Student: The target is a nitroreductase family deazaflavin-dependent oxidoreductase from Streptomyces.

Target sequence: MTGRGTPQGYGSRAEYNIPIINEYRANSAEKGPDERGAGLLLLTTTGARSGLPRTSPLGYSTDAGRLVVVGAKGGTPSHPDWYRNLLANPEVTVEQGSETFHARATEVTGTERNRLYAQHLGLFPDYRDYEQKTDRVFPVVVLERIDG

Starting binder: SEQKKEAIKLLKENPDDPKVRLEIAEILQEMLKEGKSEEVFEIFEFIRKNFSLIKAQPFIEFLPEDDN

Folding the sequences together gives this model.
């Protein structure tokens, strides 16, 4: 967070995310995918300007053992900051299920992007409504575990 | 507030309809713009306590982000 204070009438997303993050970490029943195959993970990126860790809860889908996240930000005109952060530093930390691991984030483009996006949309149908709010093309990012 | 009551009513009645979820998200965003962050937090706690955490995903999409 910057040292300049919170905008009037508004907390930072870190403040609103902290209860979600705490609940995710404390509740093992919520960590795996649901019956439709939808799941949540916690993505920690390095702030592109601040250099500080920024943790975001995100919905994910899975493809060939890789985790897929989509930068919709509810259809706002700008890409989410976690996406901008991982472009600047693609080594990220992922909490998924009971595991915490380092991962490399890679943006996917072209035909592969469209295939992965379609799979993700099947699990998170609200994305159809997000698309209607903007001309922005949502980036699709693959997170792959970095093992020794 | 009446916004909080409306959001909770919609959550209780039609939580699985994406159009209804979008309407709820818009109410939450307006409440944030009006400085009602404590009430937004209470609605979010309601969602967490009364539904599975994955069901909060559509509303997480509309929360303000930290600065990068």
């Amino acid at each position: 967070m910057t040292g300049r204070g919170t905008p009037q009438g508004y907390g930072s997303r870190a403040e609103y995310n902290i209860p979600i993050i705490n609940e995710y970490r404390a509740n093992s029943a919520e960590k795996g995918p649901d019956e439709r195959g939808a799941g949540l993970l916690l993505l920690t990126t390095t702030g592109a300007r601040s250099g500080l860790p920024r943790t975001s809860p995100l919905g994910y889908s899975t493809d060939a053992g890789r985790l897929v996240v989509v930068g919709a930000k509810g259809g706002t005109p700008s890409h989410p900051d976690w996406y901008r952060n991982l472009l600047a530093n693609p080594e990220v930390t992922v909490e998924q299920g009971s595991e915490t691991f380092h991962a490399r984030a890679t943006e996917v483009t072209g035909t592969e992007r469209n295939r992965l996006y379609a799979q993700h949309l099947g699990l998170f149908p609200d994305y159809r409504d997000y698309e209607q709010k903007t001309d922005r093309v949502f980036p699709v990012v693959v997170l792959e575990r970095i093992d020794g | 507030s009446e916004q909080k009551k409306e959001a909770i009513k919609l959550l209780k009645e039609n939580p699985d309809d994406p159009k209804v979820r979008l309407e709820i998200a818009e109410i939450l965003q307006e409440m944030l713009k009006e400085g009602k962050s404590e009430e937004v937090f209470e609605i979010f706690e309601f969602i967490r306590k009364n539904f599975s955490l994955i069901k909060a995903q559509p509303f997480i999409e509309f929360l303000p982000e930290d600065d990068n």

Tutor: All the structures and outcomes here are computed, and none has been measured.

Student: What does Q57N do in the binder's fourth helix?

Tutor: It is predicted to be neutral. The shorter amide still rests against target L40 but no longer reaches F124. The starting design remains the running best.

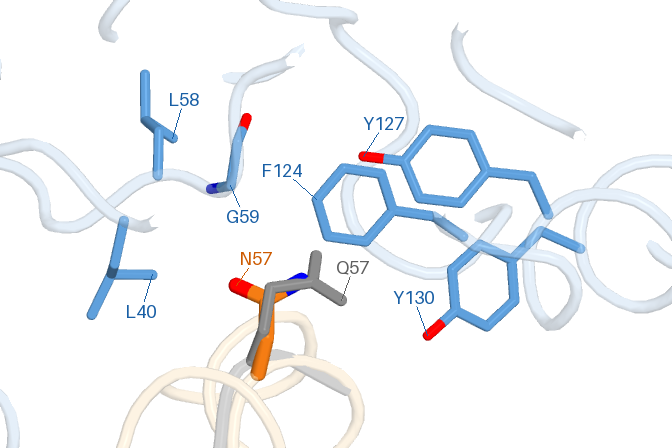
Binder edit Q57N near target L40 and F124, with the old side chain gray, the new one orange and target residues blue. In every panel, a dashed line is a polar contact in that particular model; some don't hold up in repeat predictions, and the text doesn't count them.

Student: What about L63E, in the binder's tail?

Tutor: That mutant ranks far lower. Leucine lies against target Y16, while the glutamate version has no reliable docked position. A charge probably suits that aromatic surface poorly.

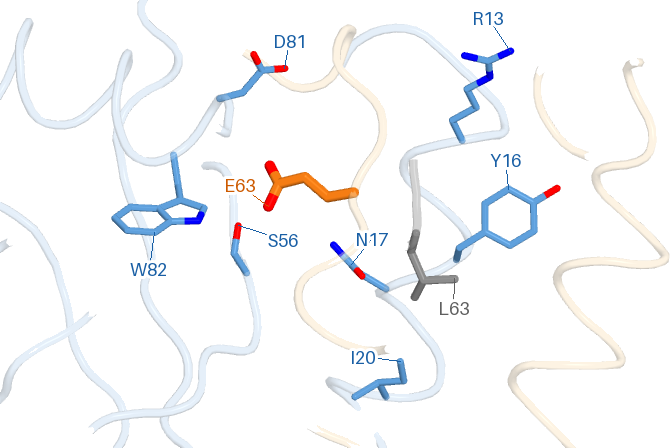
Binder edit L63E with target R13, Y16 and I20.

Student: And Q57A with F62W, both in the fourth helix?

Tutor: The pair is predicted to weaken binding. Alanine only grazes target L40 and P57, giving up glutamine's packing against L40 and F124. Tryptophan meets target G74 and Y130, as phenylalanine does. This mutant cannot separate the two effects.

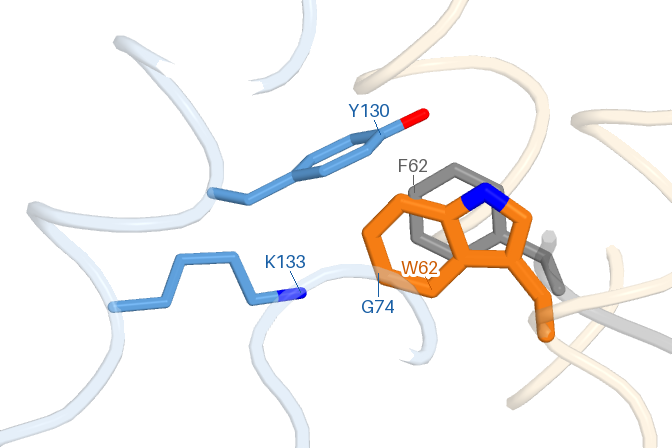
Binder edit F62W with target G74, Y130 and K133.

Student: How does N68K fare, at the binder's very end?

Tutor: It ranks about the same. Contacts with target R49 and D81 go, but the backbone hydrogen bonds to target S50 survive, which may explain the tolerance.

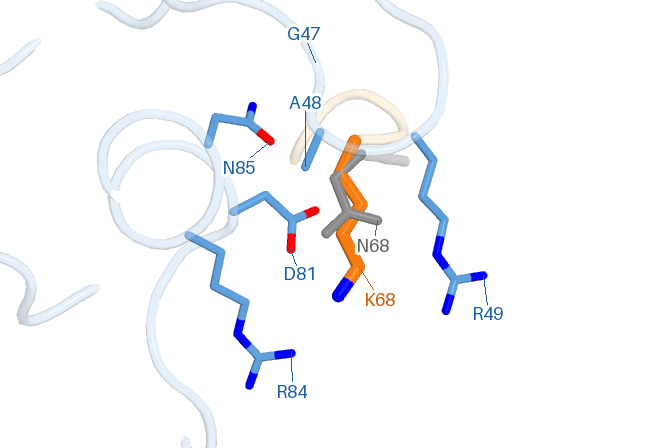
Binder edit N68K with target R49, D81 and N85.

Student: Suppose S52V, just before the fourth helix, comes with E61Y inside it?

Tutor: Predicted binding is far worse, and the binder cannot be placed with confidence. Serine only brushes target E30, whereas glutamate hydrogen-bonds to the backbone of target K73 and G74 and touches Y130. Tyrosine may be unable to replace those bonds, though valine could also be responsible.

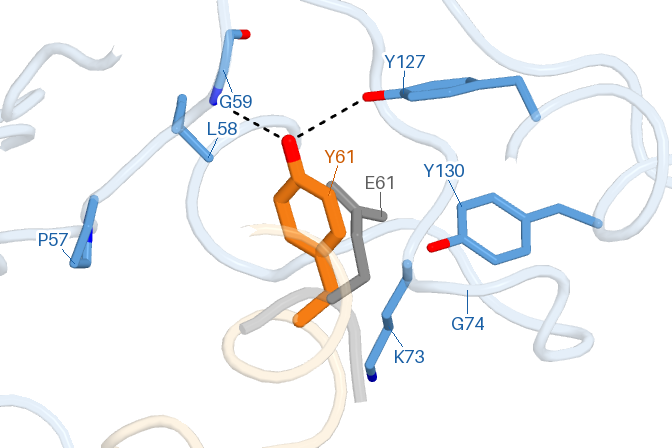
Binder edit E61Y with target K73, G74 and Y130.

Student: What happens with S52G and Q57A?

Tutor: This mutant ranks lower. Glycine loses serine's faint touch on target E30, and alanine keeps L40 but loses F124. Asparagine loses F124 without penalty, so that contact alone hardly explains the drop.

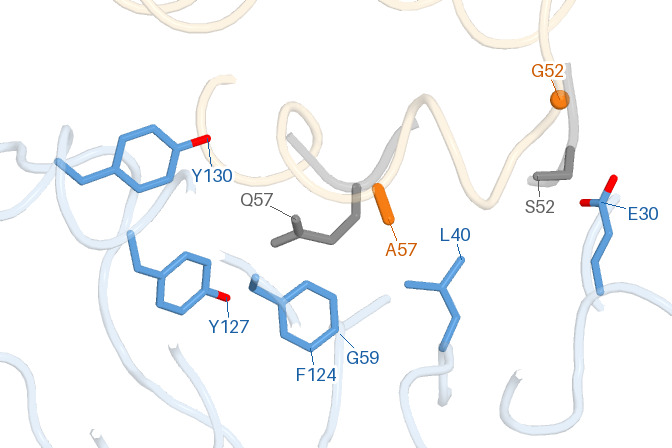
Binder edits Q57A and S52G with target E30, L40 and F124.

Student: And I60V, in the fourth helix?

Tutor: It is predicted to strengthen binding greatly. Isoleucine sits against target I20 and P57, while valine, one carbon smaller, settles against R13 and Y16. Binder F41 gains target Y10, binder F44 gains target Y16, and binder Q57 forms a hydrogen bond to the backbone of target P57. A few contacts fade, including binder Q57's with target F124, but the smaller residue seems to let the helices seat better. This becomes the running best.

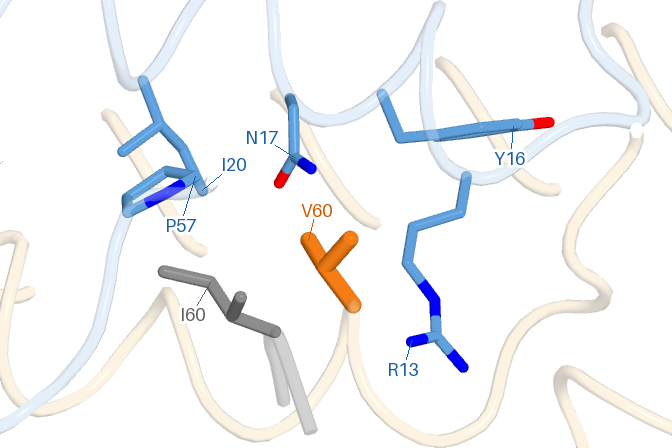
Binder edit I60V with target R13, Y16, I20 and P57.

Student: What does Q57A do as the only edit to that design?

Tutor: It is predicted to be deleterious. Glutamine packs against target L40 and P57 and hydrogen-bonds to the latter's backbone, while alanine just skims them. Binder E61 and P64 also lose bonds to target R13, suggesting that the amide helps position the stretch that follows it.

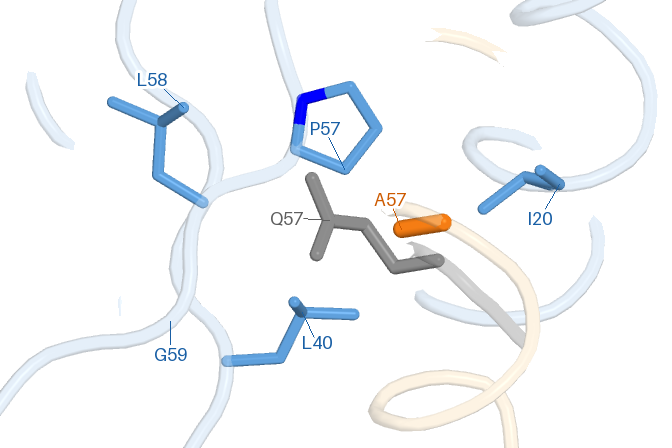
Binder edit Q57A with target I20, L40 and P57.

Student: How about I54Q, earlier in that helix?

Tutor: The mutant ranks far lower. Isoleucine covers target D34, A38, G39, L40 and F124, whereas glutamine makes only glancing contact with G32, D34 and G39. Binder L53 also lets go of target E30. This largely nonpolar patch appears to need a hydrophobic partner.

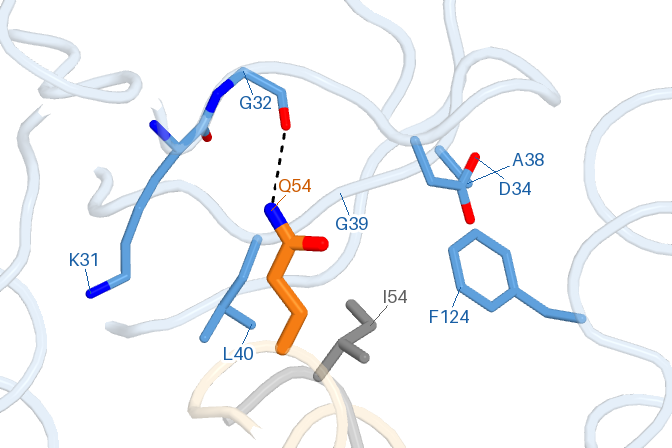
Binder edit I54Q with target D34, A38, G39, L40 and F124.

Student: And I54Q together with P58L, a turn further along?

Tutor: It is predicted to bind worse than the running best. Glutamine hydrogen-bonds to target E30 but again abandons isoleucine's patch. Proline is only lightly in contact with target Y130, and leucine with D126 and Y130. The drop is milder than with I54Q alone, so leucine may compensate in part.

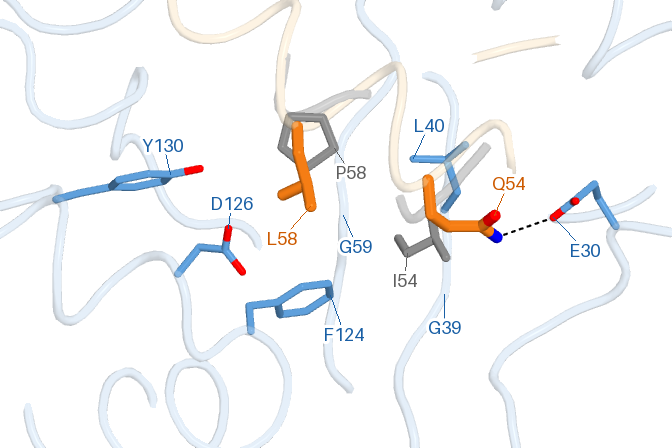
Binder edits I54Q and P58L with target E30, L40, D126 and Y130.

Student: What about Q57A with L63I?

Tutor: That combination ranks lower. Alanine touches target I20 but loses glutamine's hold on L40 and P57. Isoleucine keeps leucine's contact with target Y16 and its backbone bond to R13, and adds packing against R13. Since Q57A alone also ranks lower, it is the likelier cause.

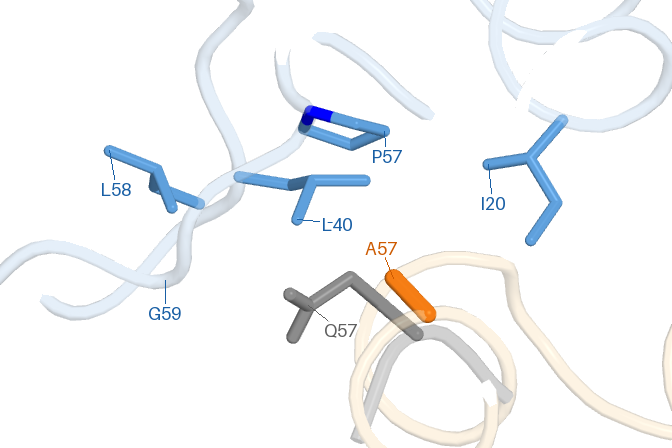
Binder edit Q57A with target I20, L40 and P57.

Student: Does L32A, in the second helix, change anything?

Tutor: The predicted effect is neutral. In the running best, leucine merely brushes target Y10, G11 and Y16, so probably little is lost when alanine makes no lasting contact.

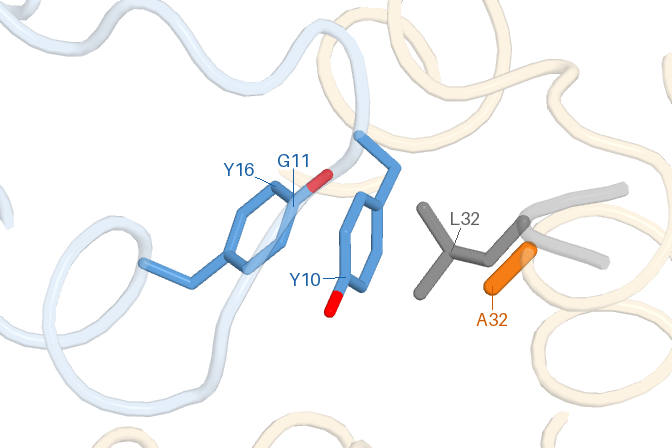
Binder edit L32A with target Y10, G11 and Y16.

Student: And V40I, in the binder's third helix?

Tutor: It is predicted to weaken binding. Both side chains lean on target Y16, although binder E61 loses its salt bridge to target R13. The local contacts offer no clear explanation.

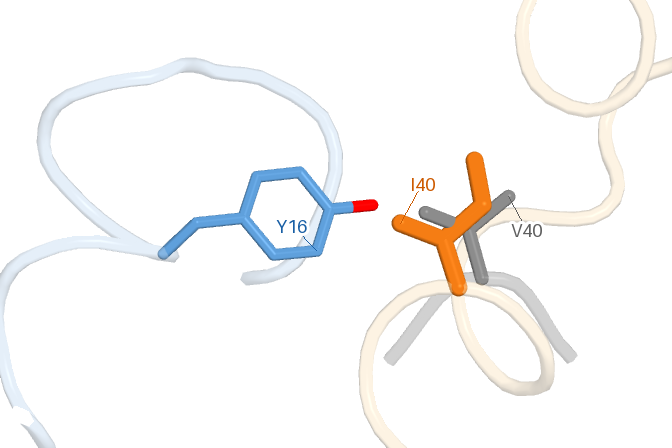
Binder edit V40I with target Y16.

Student: What does D66E do in the tail?

Tutor: The ranking is essentially unchanged. The longer acid still touches target S12 but loses aspartate's hydrogen bond to it, so that bond seems dispensable.

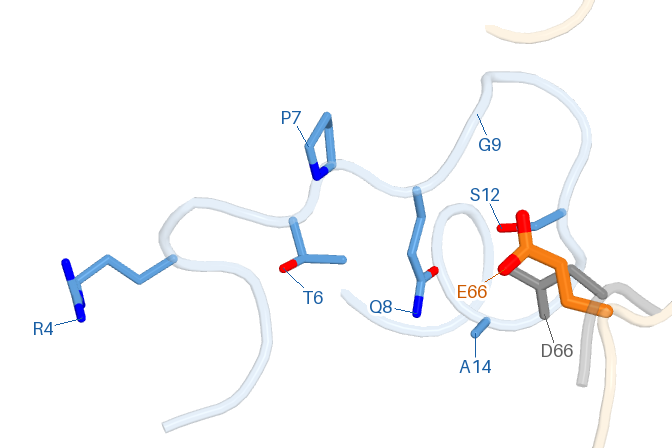
Binder edit D66E with target S12 and A14.

Student: And next door, E65H?

Tutor: Predicted binding is much weaker. Glutamate forms salt bridges with target R13 and K73, nestles against P80 and hydrogen-bonds to the backbone of D81, despite D81's like charge. Histidine scarcely reaches R13 and D81. Being mostly uncharged, it is probably a poor partner for the two basic residues.

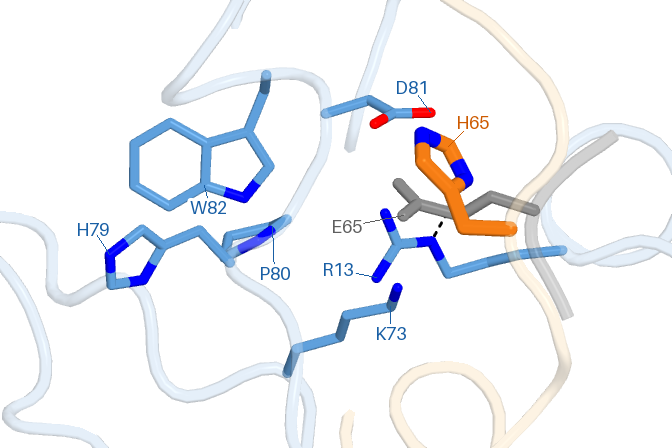
Binder edit E65H with target R13, K73, P80 and D81.

Student: How does P58L fare with L63I?

Tutor: This mutant ranks higher and becomes the running best. Isoleucine keeps the backbone bond to target R13 and spreads the packing from Y16 to S12 and R13. Leucine at 58 grazes target D126 and Y127 as well as proline's Y130, and may suit a helix better. Elsewhere, binder P18 gains target P125 and D126, while binder I54 loses target F124 and binder E61 loses its salt bridge to target R13. Neither edit appears alone, so the credit stays with the pair.

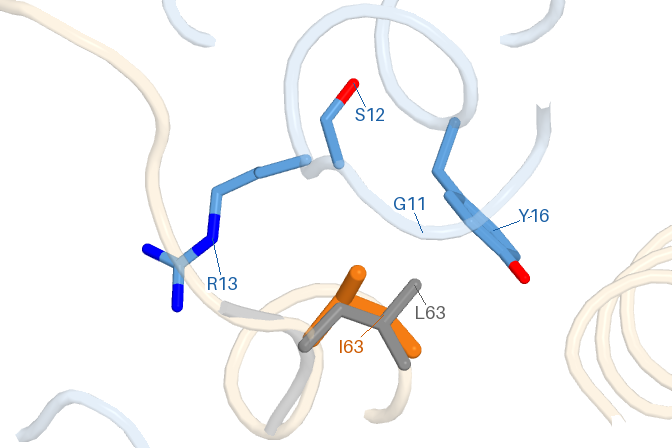
Binder edit L63I with target S12, R13 and Y16.

Student: Which design is best overall?

Tutor: The one carrying P58L, I60V and L63I. It ranks far higher than the start, and its interface is predicted with confidence.

Final sequence: SEQKKEAIKLLKENPDDPKVRLEIAEILQEMLKEGKSEEVFEIFEFIRKNFSLIKAQLFVEFIPEDDN

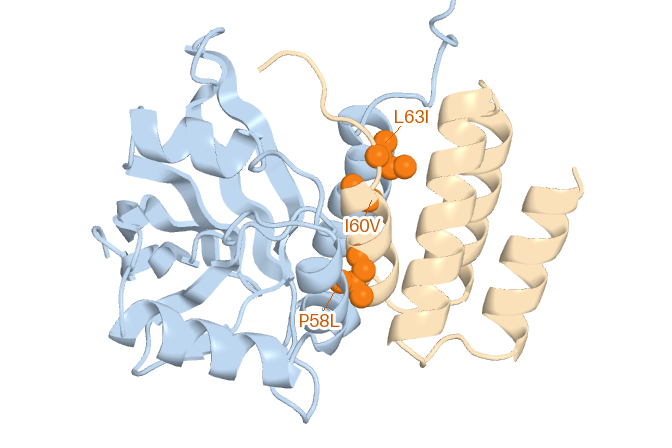
The final complex, with the target pale blue, the binder pale orange and the side chains that differ from the start as orange spheres.

Student: So what does this target want from a binder?

Tutor: The predictions favor hydrophobic cover around target Y16, supplied by binder V40, F41, F44, V60 and I63. Size matters there, with valine preferred over isoleucine at both 40 and 60. They also favor a hydrophobic residue at binder 54 against target A38, G39 and L40, an amide at binder 57 beside target L40 and P57, and glutamate at binder 65 to pair with target R13 and K73.

Binder E61, bonded to the backbone of target K73 and G74, looks worth keeping, though it is never changed alone. Leucine at binder 58 is favored in company with I63, and binder positions 32, 66 and 68 tolerate the edits tried. The predictions argue against a negative charge at binder 63, a polar residue at 54, trimming 57 to alanine, and giving up the acid at 65.